# Substitutions in a nanobody designed against a head-tail adaptor protein

The target is the head-tail adaptor protein from Burkholderiales: MRIGQLDVRLTFQHPSGALDELGQPIPGGLQDVATVWAAVRPMGSNERVAAAQAQSGQTHVVTTRWSAALAAATGAWSVRLGARTFDVIGLPRCPDEGRQWLVFDCAERVPQ

The starting nanobody, numbered sequentially along its chain, is: EVQLVESGGGLVQAGGSLRLSCVASGIILRGRKLAWYRQPPGNERDWVATILGSVTIYADSVKGRFTVSRDNAKNTLYLQMNSLEPEDTATYYCWDSYDNIWGQGTLVTVSS

Structure prediction before any mutation:
């Protein structure tokens, strides 16, 4: 993956876990973790068939540069591209042996 | 109005088991990304587990001991907790990622 192929800006978010000064949970909005260059690729026809058979709901693969902040992603995270929201549905993968790239399996959220 | 209501918490000895329930009203849980979080005393909420469709994802600290599931007919999210440790003591919350709705929490205390 070349860095020039990262052609959109994505914002990664998770629910806030913050506590107030009394140690009580602050009711959670989403907290922005980072806005980064990324590649967002819809799954091809064969991939969509395999995902449907596995009942995963995956629609997209997201690729970013490796960073400690994004490597900490959990299944609770979401990703925004403008008005579009993608749910992270797996732990991030590092496809090479170095810390160069992170890959996220995502499901695009359908409006209710 | 959308509500998530947790139940099933209580006092349990180390090594024991509990099953938590999260009943939803005002929304249908099927197809939504749902998660369990927990808040240990005096600490921020920590992610525990996520379910979306057939995909389940767990924090390393609970992997192999906790199981998240959903009963679509009862519109209920479950967390089966086995081999409980004192470090699992926390208030447990269910979370609907789509509407960013939290339940009120249910307290689990694990005694040594």

All structures and binding effects described here come from calculation rather than experiment.

## Round 1: S97R

The substitution S97R replaces a CDR3 serine that only grazes target D87 and R109. It is predicted to impair binding severely, and the starting design remains the parent sequence. No reliable bound structure emerges. Arginine may be too large for this site, where it would also bring a positive charge near target R109.

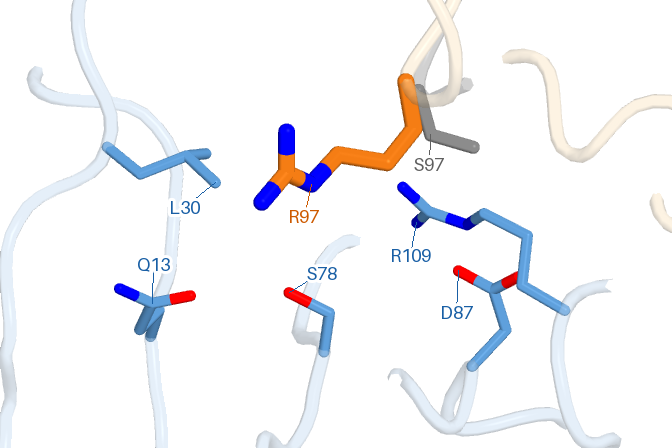
S97R overlaid on the parent's pose near target D87 and R109, with the old side chain gray, the new one orange and target residues blue. Throughout, dashed lines are the polar contacts of just the one model drawn; some don't hold up in repeat predictions, and the text doesn't count them.

## Round 2: I57L

Binder I57, in CDR2, rests against target I89, G90 and L91. With I57L, predicted binding is essentially unchanged, and the substitution is not kept. Leucine retains the contacts with target I89 and G90 but loses L91, suggesting some tolerance in the shape of the hydrophobic side chain.

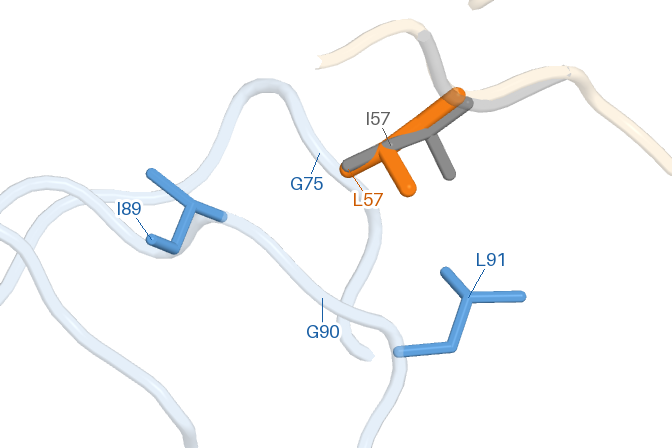
I57L beside target I89, G90 and L91.

## Round 3: N100R

N100R alters a CDR3 residue that lightly brushes target G28, G29 and L30. The change is expected to hurt badly and is discarded. The variant cannot be placed on the target with confidence, perhaps because a long, charged side chain fits poorly against this glycine-rich stretch.

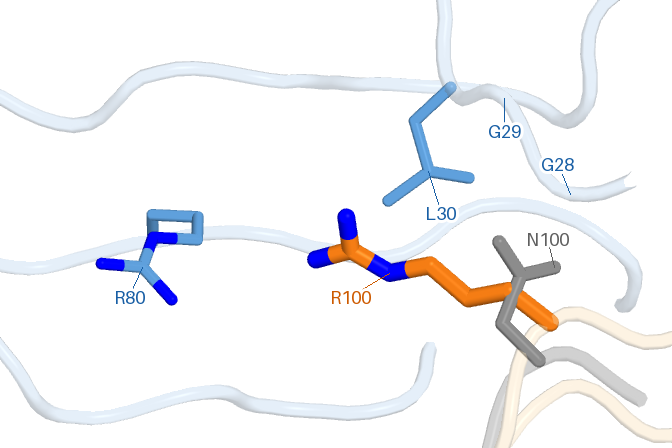
N100R near target G28, G29, L30 and R80.

## Round 4: G53Y

G53Y puts an aromatic ring on a CDR2 position that has no consistent target contact. The variant is predicted to bind better and becomes the parent sequence. The tyrosine lies against target S56 and G57. Such small residues leave their backbone accessible, and the ring probably helps by covering surface that glycine cannot reach.

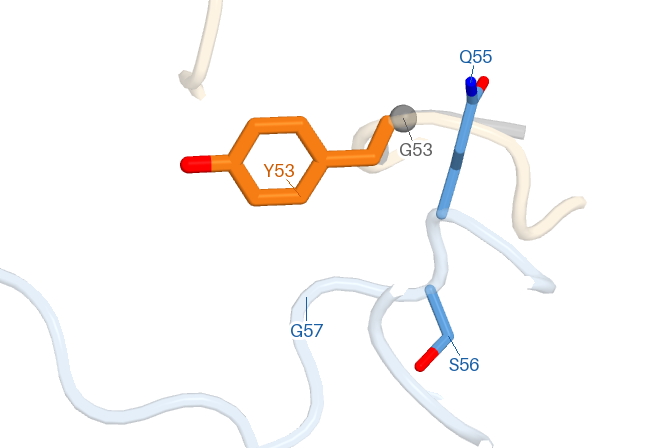
G53Y with target Q55, S56 and G57.

## Round 5: R30Q

In CDR1, R30Q replaces an arginine whose backbone hydrogen-bonds to target Q112. Little effect on affinity is expected, so the parent sequence stands. The glutamine makes no persistent contact with the target, which implies that the original bond contributes little.

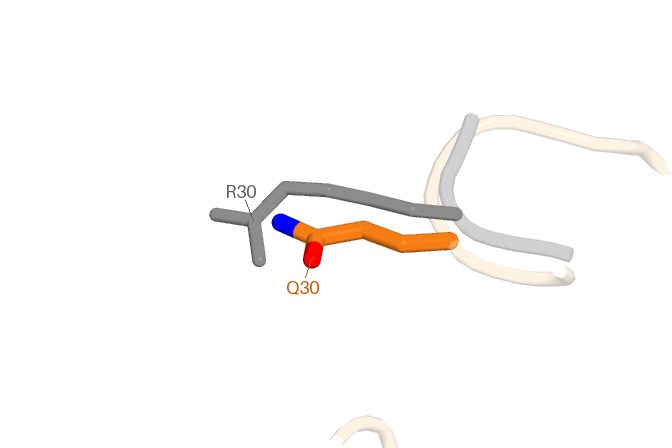
R30Q, with no target residue close enough to be drawn.

## Round 6: S54H and I57S

S54H changes a serine that touches target Q55 and hydrogen-bonds to the backbone of A54 and Q55, while I57S shortens the side chain lying on target I89, G90 and L91. Predicted binding stays about level, and neither is kept.

The histidine holds target Q55 through packing and hydrogen bonds. Binder S57 barely reaches the target, and binder T50 loses its bond to target G75. A gain at position 54 may offset a loss at 57, but the pair does not separate these effects.

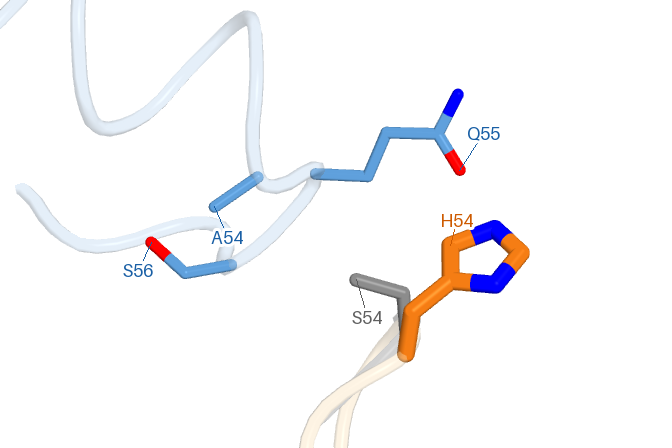
S54H beside target A54, Q55 and S56.

## Round 7: Y53T and N100T

Y53T removes the ring from target S56 and G57, and N100T replaces an asparagine that now hydrogen-bonds to the backbone of target G28. Together they are expected to reduce affinity sharply and are dropped. No dependable complex is obtained. Losing the ring is a plausible cause, although a branched side chain at position 100 could also contribute.

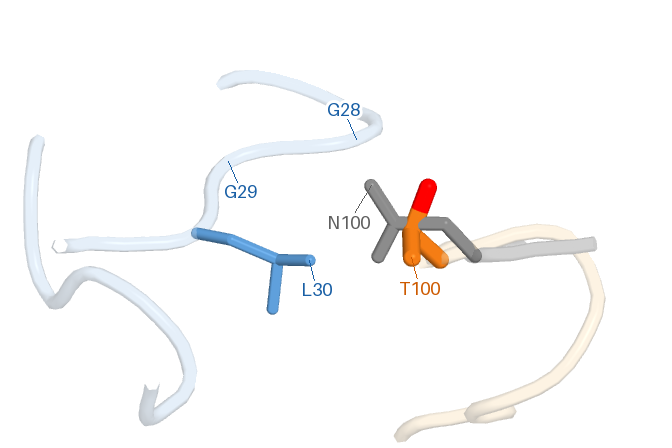
N100T near target G28, G29 and L30.

## Round 8: R30M and K33S

R30M alters the residue whose backbone bonds to target Q112. K33S removes a CDR1 lysine that forms a salt bridge with target D87, touches A76 and hydrogen-bonds to the backbone of G75, W77 and V88. This variant is predicted to bind far worse and is set aside.

Its binding mode is uncertain. Because position 30 tolerates glutamine, loss of the lysine's polar network is the likelier cause, though K33S is not tested alone.

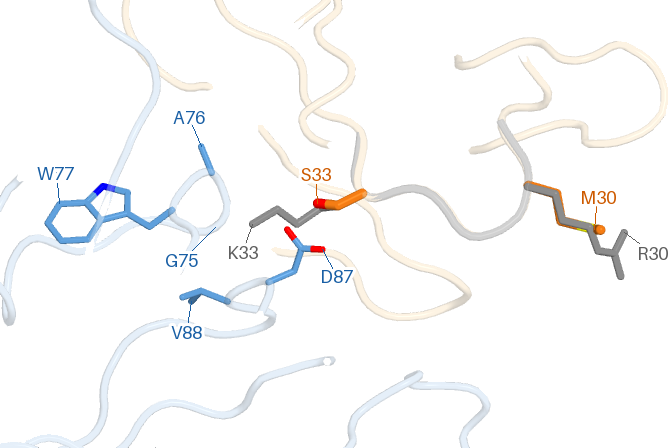
K33S and R30M overlaid on the parent's pose, with target G75, W77, D87 and V88.

## Round 9: Y53G and I57T

Y53G takes the ring away from target S56 and G57, while I57T makes the residue on target I89, G90 and L91 smaller and more polar. The pair is predicted to impair binding, leaving the parent sequence in place. Binder G53 only skims target Q55, and binder T57 retains just target G90. Reduced packing at both sites probably accounts for the decline.

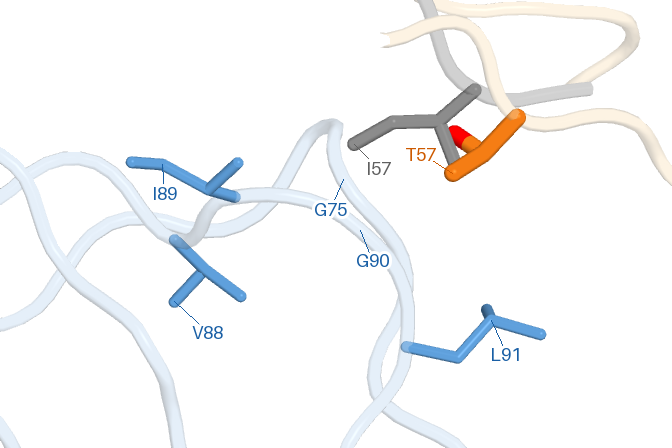
I57T beside target I89, G90 and L91.

## Round 10: S97W

S97W enlarges a serine whose backbone hydrogen-bonds to target R109 in the parent sequence. A large loss of affinity is predicted, so serine stays. As with arginine, no convincing bound arrangement is found. Since both charged and neutral large residues fare badly, limited space is the simplest explanation.

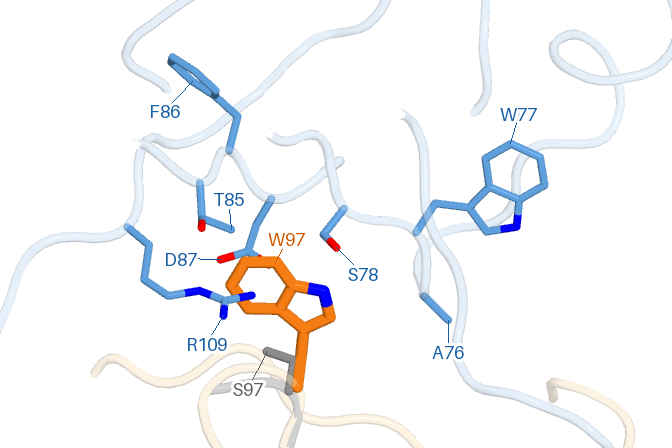
S97W overlaid on the parent's pose near target S78, D87 and R109.

## Round 11: V55T, Y98F and N100G

V55T changes a valine touching target S56 and I89, Y98F a tyrosine against target R109 and Q112, and N100G the asparagine bonded to target G28. The combination is expected to enhance affinity and forms the new parent sequence.

Binder T55 adds a hydrogen bond to the backbone of target S56, and binder F98 extends across target R109, V110, P111 and Q112. Binder G100 bonds backbone to backbone with target G28, perhaps aided by glycine's flexibility. These gains apparently outweigh the loss of binder S54's side-chain hydrogen bonds, but no single substitution can be credited.

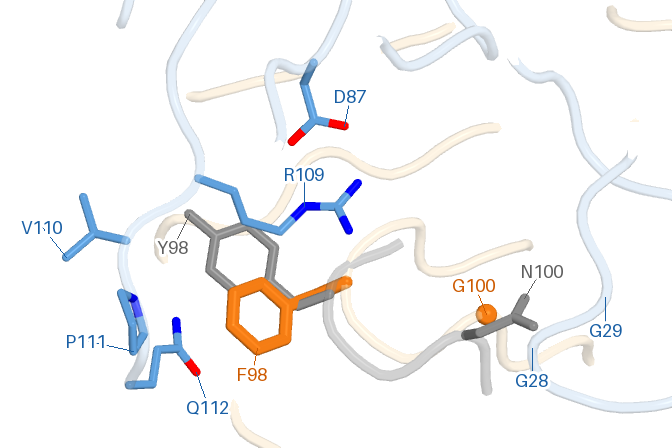
Y98F and N100G with target G28, R109, V110, P111 and Q112.

## Round 12: I57W, S97A and G100V

I57W enlarges the residue on target I89, G90 and L91, while S97A and G100V alter residues whose backbones bond to target R109 and G28, respectively. The set is expected to hurt and is not carried forward.

The tryptophan adds contact with target G75 and a bond to the G90 backbone, and the valine rests on target G28 and L30. However, the alanine loses the bond to target R109, and binder K33 loses its salt bridge with target D87. The added bulk may shift the binder enough to spoil more valuable interactions.

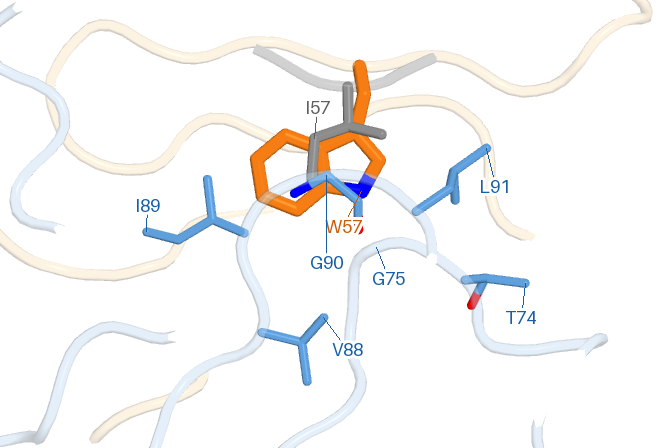
I57W among target G75, I89, G90 and L91.

## Round 13: S54Q

S54Q lengthens a CDR2 residue that touches target Q55 and shares a backbone hydrogen bond with it. The substitution is predicted to improve binding and enters the parent sequence. Glutamine keeps both interactions and adds a side-chain hydrogen bond to target Q55, while binder Y37 regains contact with target P15. The amide's longer reach probably suits this polar neighbor.

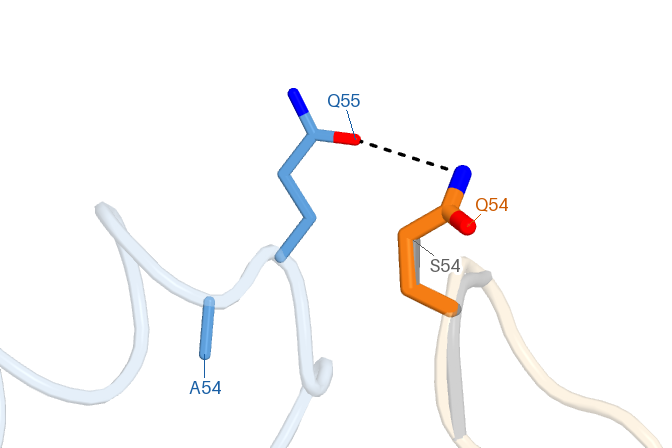
S54Q beside target A54 and Q55.

## Round 14: S97A and F98R

S97A and F98R both involve target R109, which bonds to the serine's backbone and touches the phenylalanine. The variant is predicted to bind better, and both substitutions join the parent sequence.

Binder R98 lies along target R109 and Q112 and hydrogen-bonds to the backbone of V110, whereas binder A97 makes only glancing contact. Arginine's ability to pack and donate hydrogen bonds may explain the gain despite the nearby positive charge, although its effect is not isolated from alanine's.

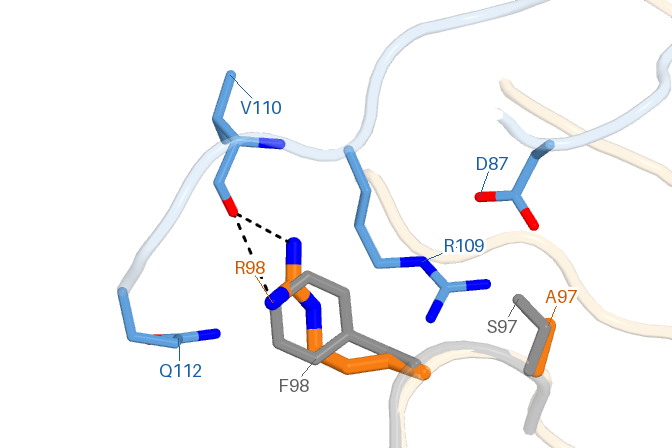
F98R and S97A with target D87, R109, V110 and Q112.

## Round 15: R32L and Y58F

R32L in CDR1 and Y58F in CDR2 change residues that scarcely touch target Q112 and L91, respectively. They are expected to reduce affinity greatly and are rejected. The leucine has no stable target contact, and the phenylalanine remains peripheral. Binder T55 loses contact with target I89 while binder W102 gains target P15, but these small shifts do not explain so large an effect.

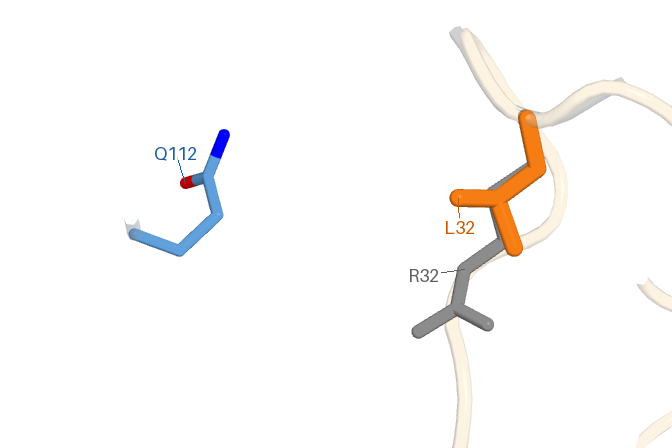
R32L near target Q112.

## Round 16: Y53F, Y58L and G100Y

Y53F removes the hydroxyl from the ring on target S56 and G57, Y58L alters a marginal neighbor of target L91, and G100Y replaces the glycine bonded to target G28. Together they are predicted to impair binding, and the parent sequence is retained.

Binder F53 preserves the ring's contacts, while L58 has no steady partner. Binder Y100 touches target G28 and L30 and bonds to R109, but forfeits the backbone bond to G28. That loss, or repulsion as binder R98 sits close to target R109, may be responsible.

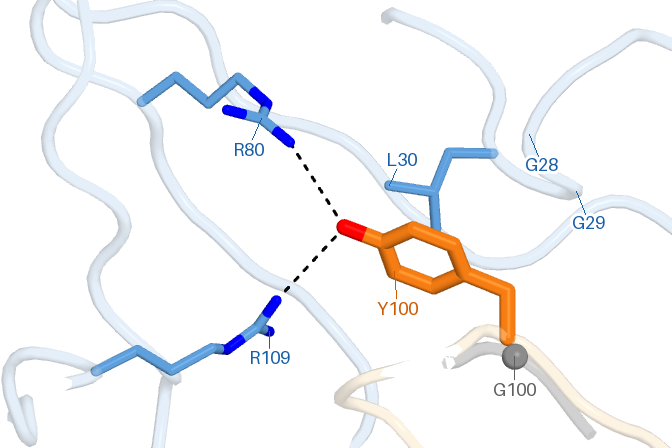
G100Y with target G28, L30 and R109.

## Round 17: I57G

I57G deletes the side chain that covers target I89, G90 and L91. Much worse binding is predicted, so isoleucine remains. Glycine only grazes target G90, and binder T50 loses its bond to target G75. Lost hydrophobic packing probably matters, but because serine is tolerated here alongside S54H, extra backbone flexibility may matter too.

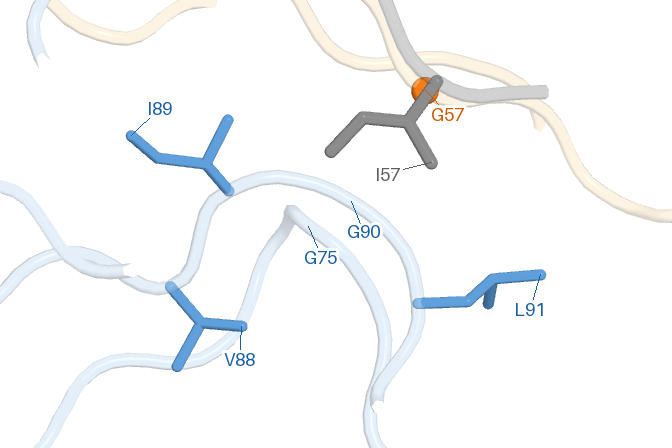
I57G beside target G75, I89, G90 and L91.

## Round 18: K33R, R98I and D99Q

K33R replaces the lysine bonded to target D87 and the backbone of G75, W77 and V88. R98I changes the arginine engaging target R109, V110 and Q112, and D99Q a residue just brushing target P27 and G28. The combination is expected to hurt severely and is discarded.

No trustworthy placement results, so the cause is unresolved. Arginine may be too broad for the lysine's site despite sharing its charge, and isoleucine cannot supply a side-chain hydrogen bond to target V110.

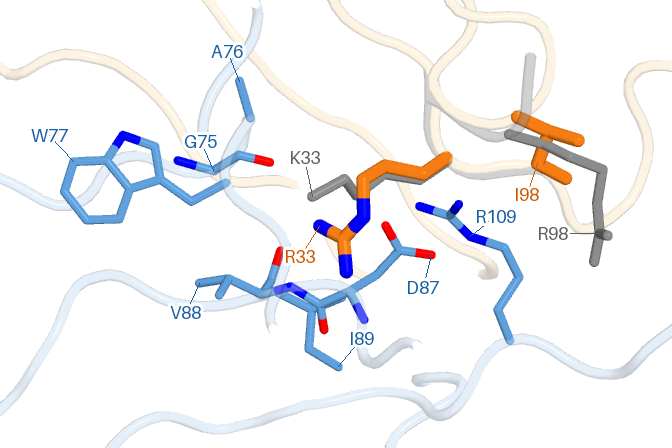
K33R and R98I overlaid on the parent's pose, with target G75, W77, D87, V88 and R109.

## The best design and what the target favors

The best design, from round 14, carries G53Y, S54Q, V55T, S97A, Y98R and N100G relative to the start: EVQLVESGGGLVQAGGSLRLSCVASGIILRGRKLAWYRQPPGNERDWVATILYQTTIYADSVKGRFTVSRDNAKNTLYLQMNSLEPEDTATYYCWDARDGIWGQGTLVTVSS

It is predicted to bind far better than the starting nanobody, and its interface is modelled with confidence.

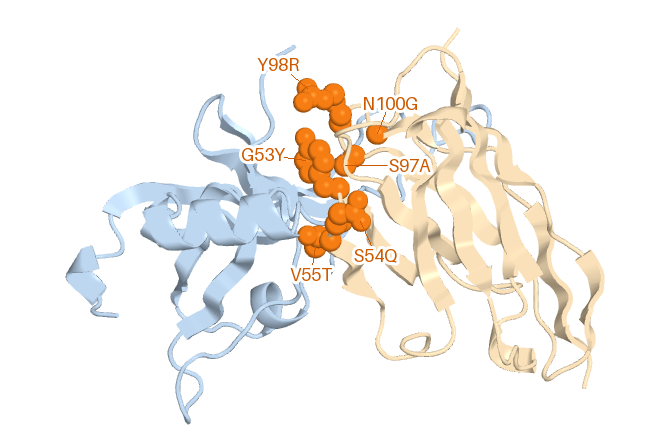
The final complex, with the target pale blue, the binder pale orange and side chains that differ from the start as orange spheres.

The predictions favor keeping lysine at binder position 33, where it pairs with target D87 and bonds to the surrounding backbone. Nearby, binder Y37, W47, T50 and W95 engage the target loop around G75 and A76, though none is varied here.

In CDR2, the favored pattern is an aromatic ring at 53 over target S56 and G57, glutamine at 54 against target Q55, and isoleucine or leucine at 57 on target I89 and G90. Other preferences emerge only in combination: threonine at 55 bonding to target S56, alanine at 97, arginine at 98 reaching target V110, and glycine at 100 against target G28.

The predictions argue against large side chains at binder position 97, arginine at 100 and glycine at 57. Less directly, they disfavor replacing binder K33, adding other bulk at 100, or changing R32 and Y58 together. Added contacts appear most useful when they leave the interactions of binder K33 intact.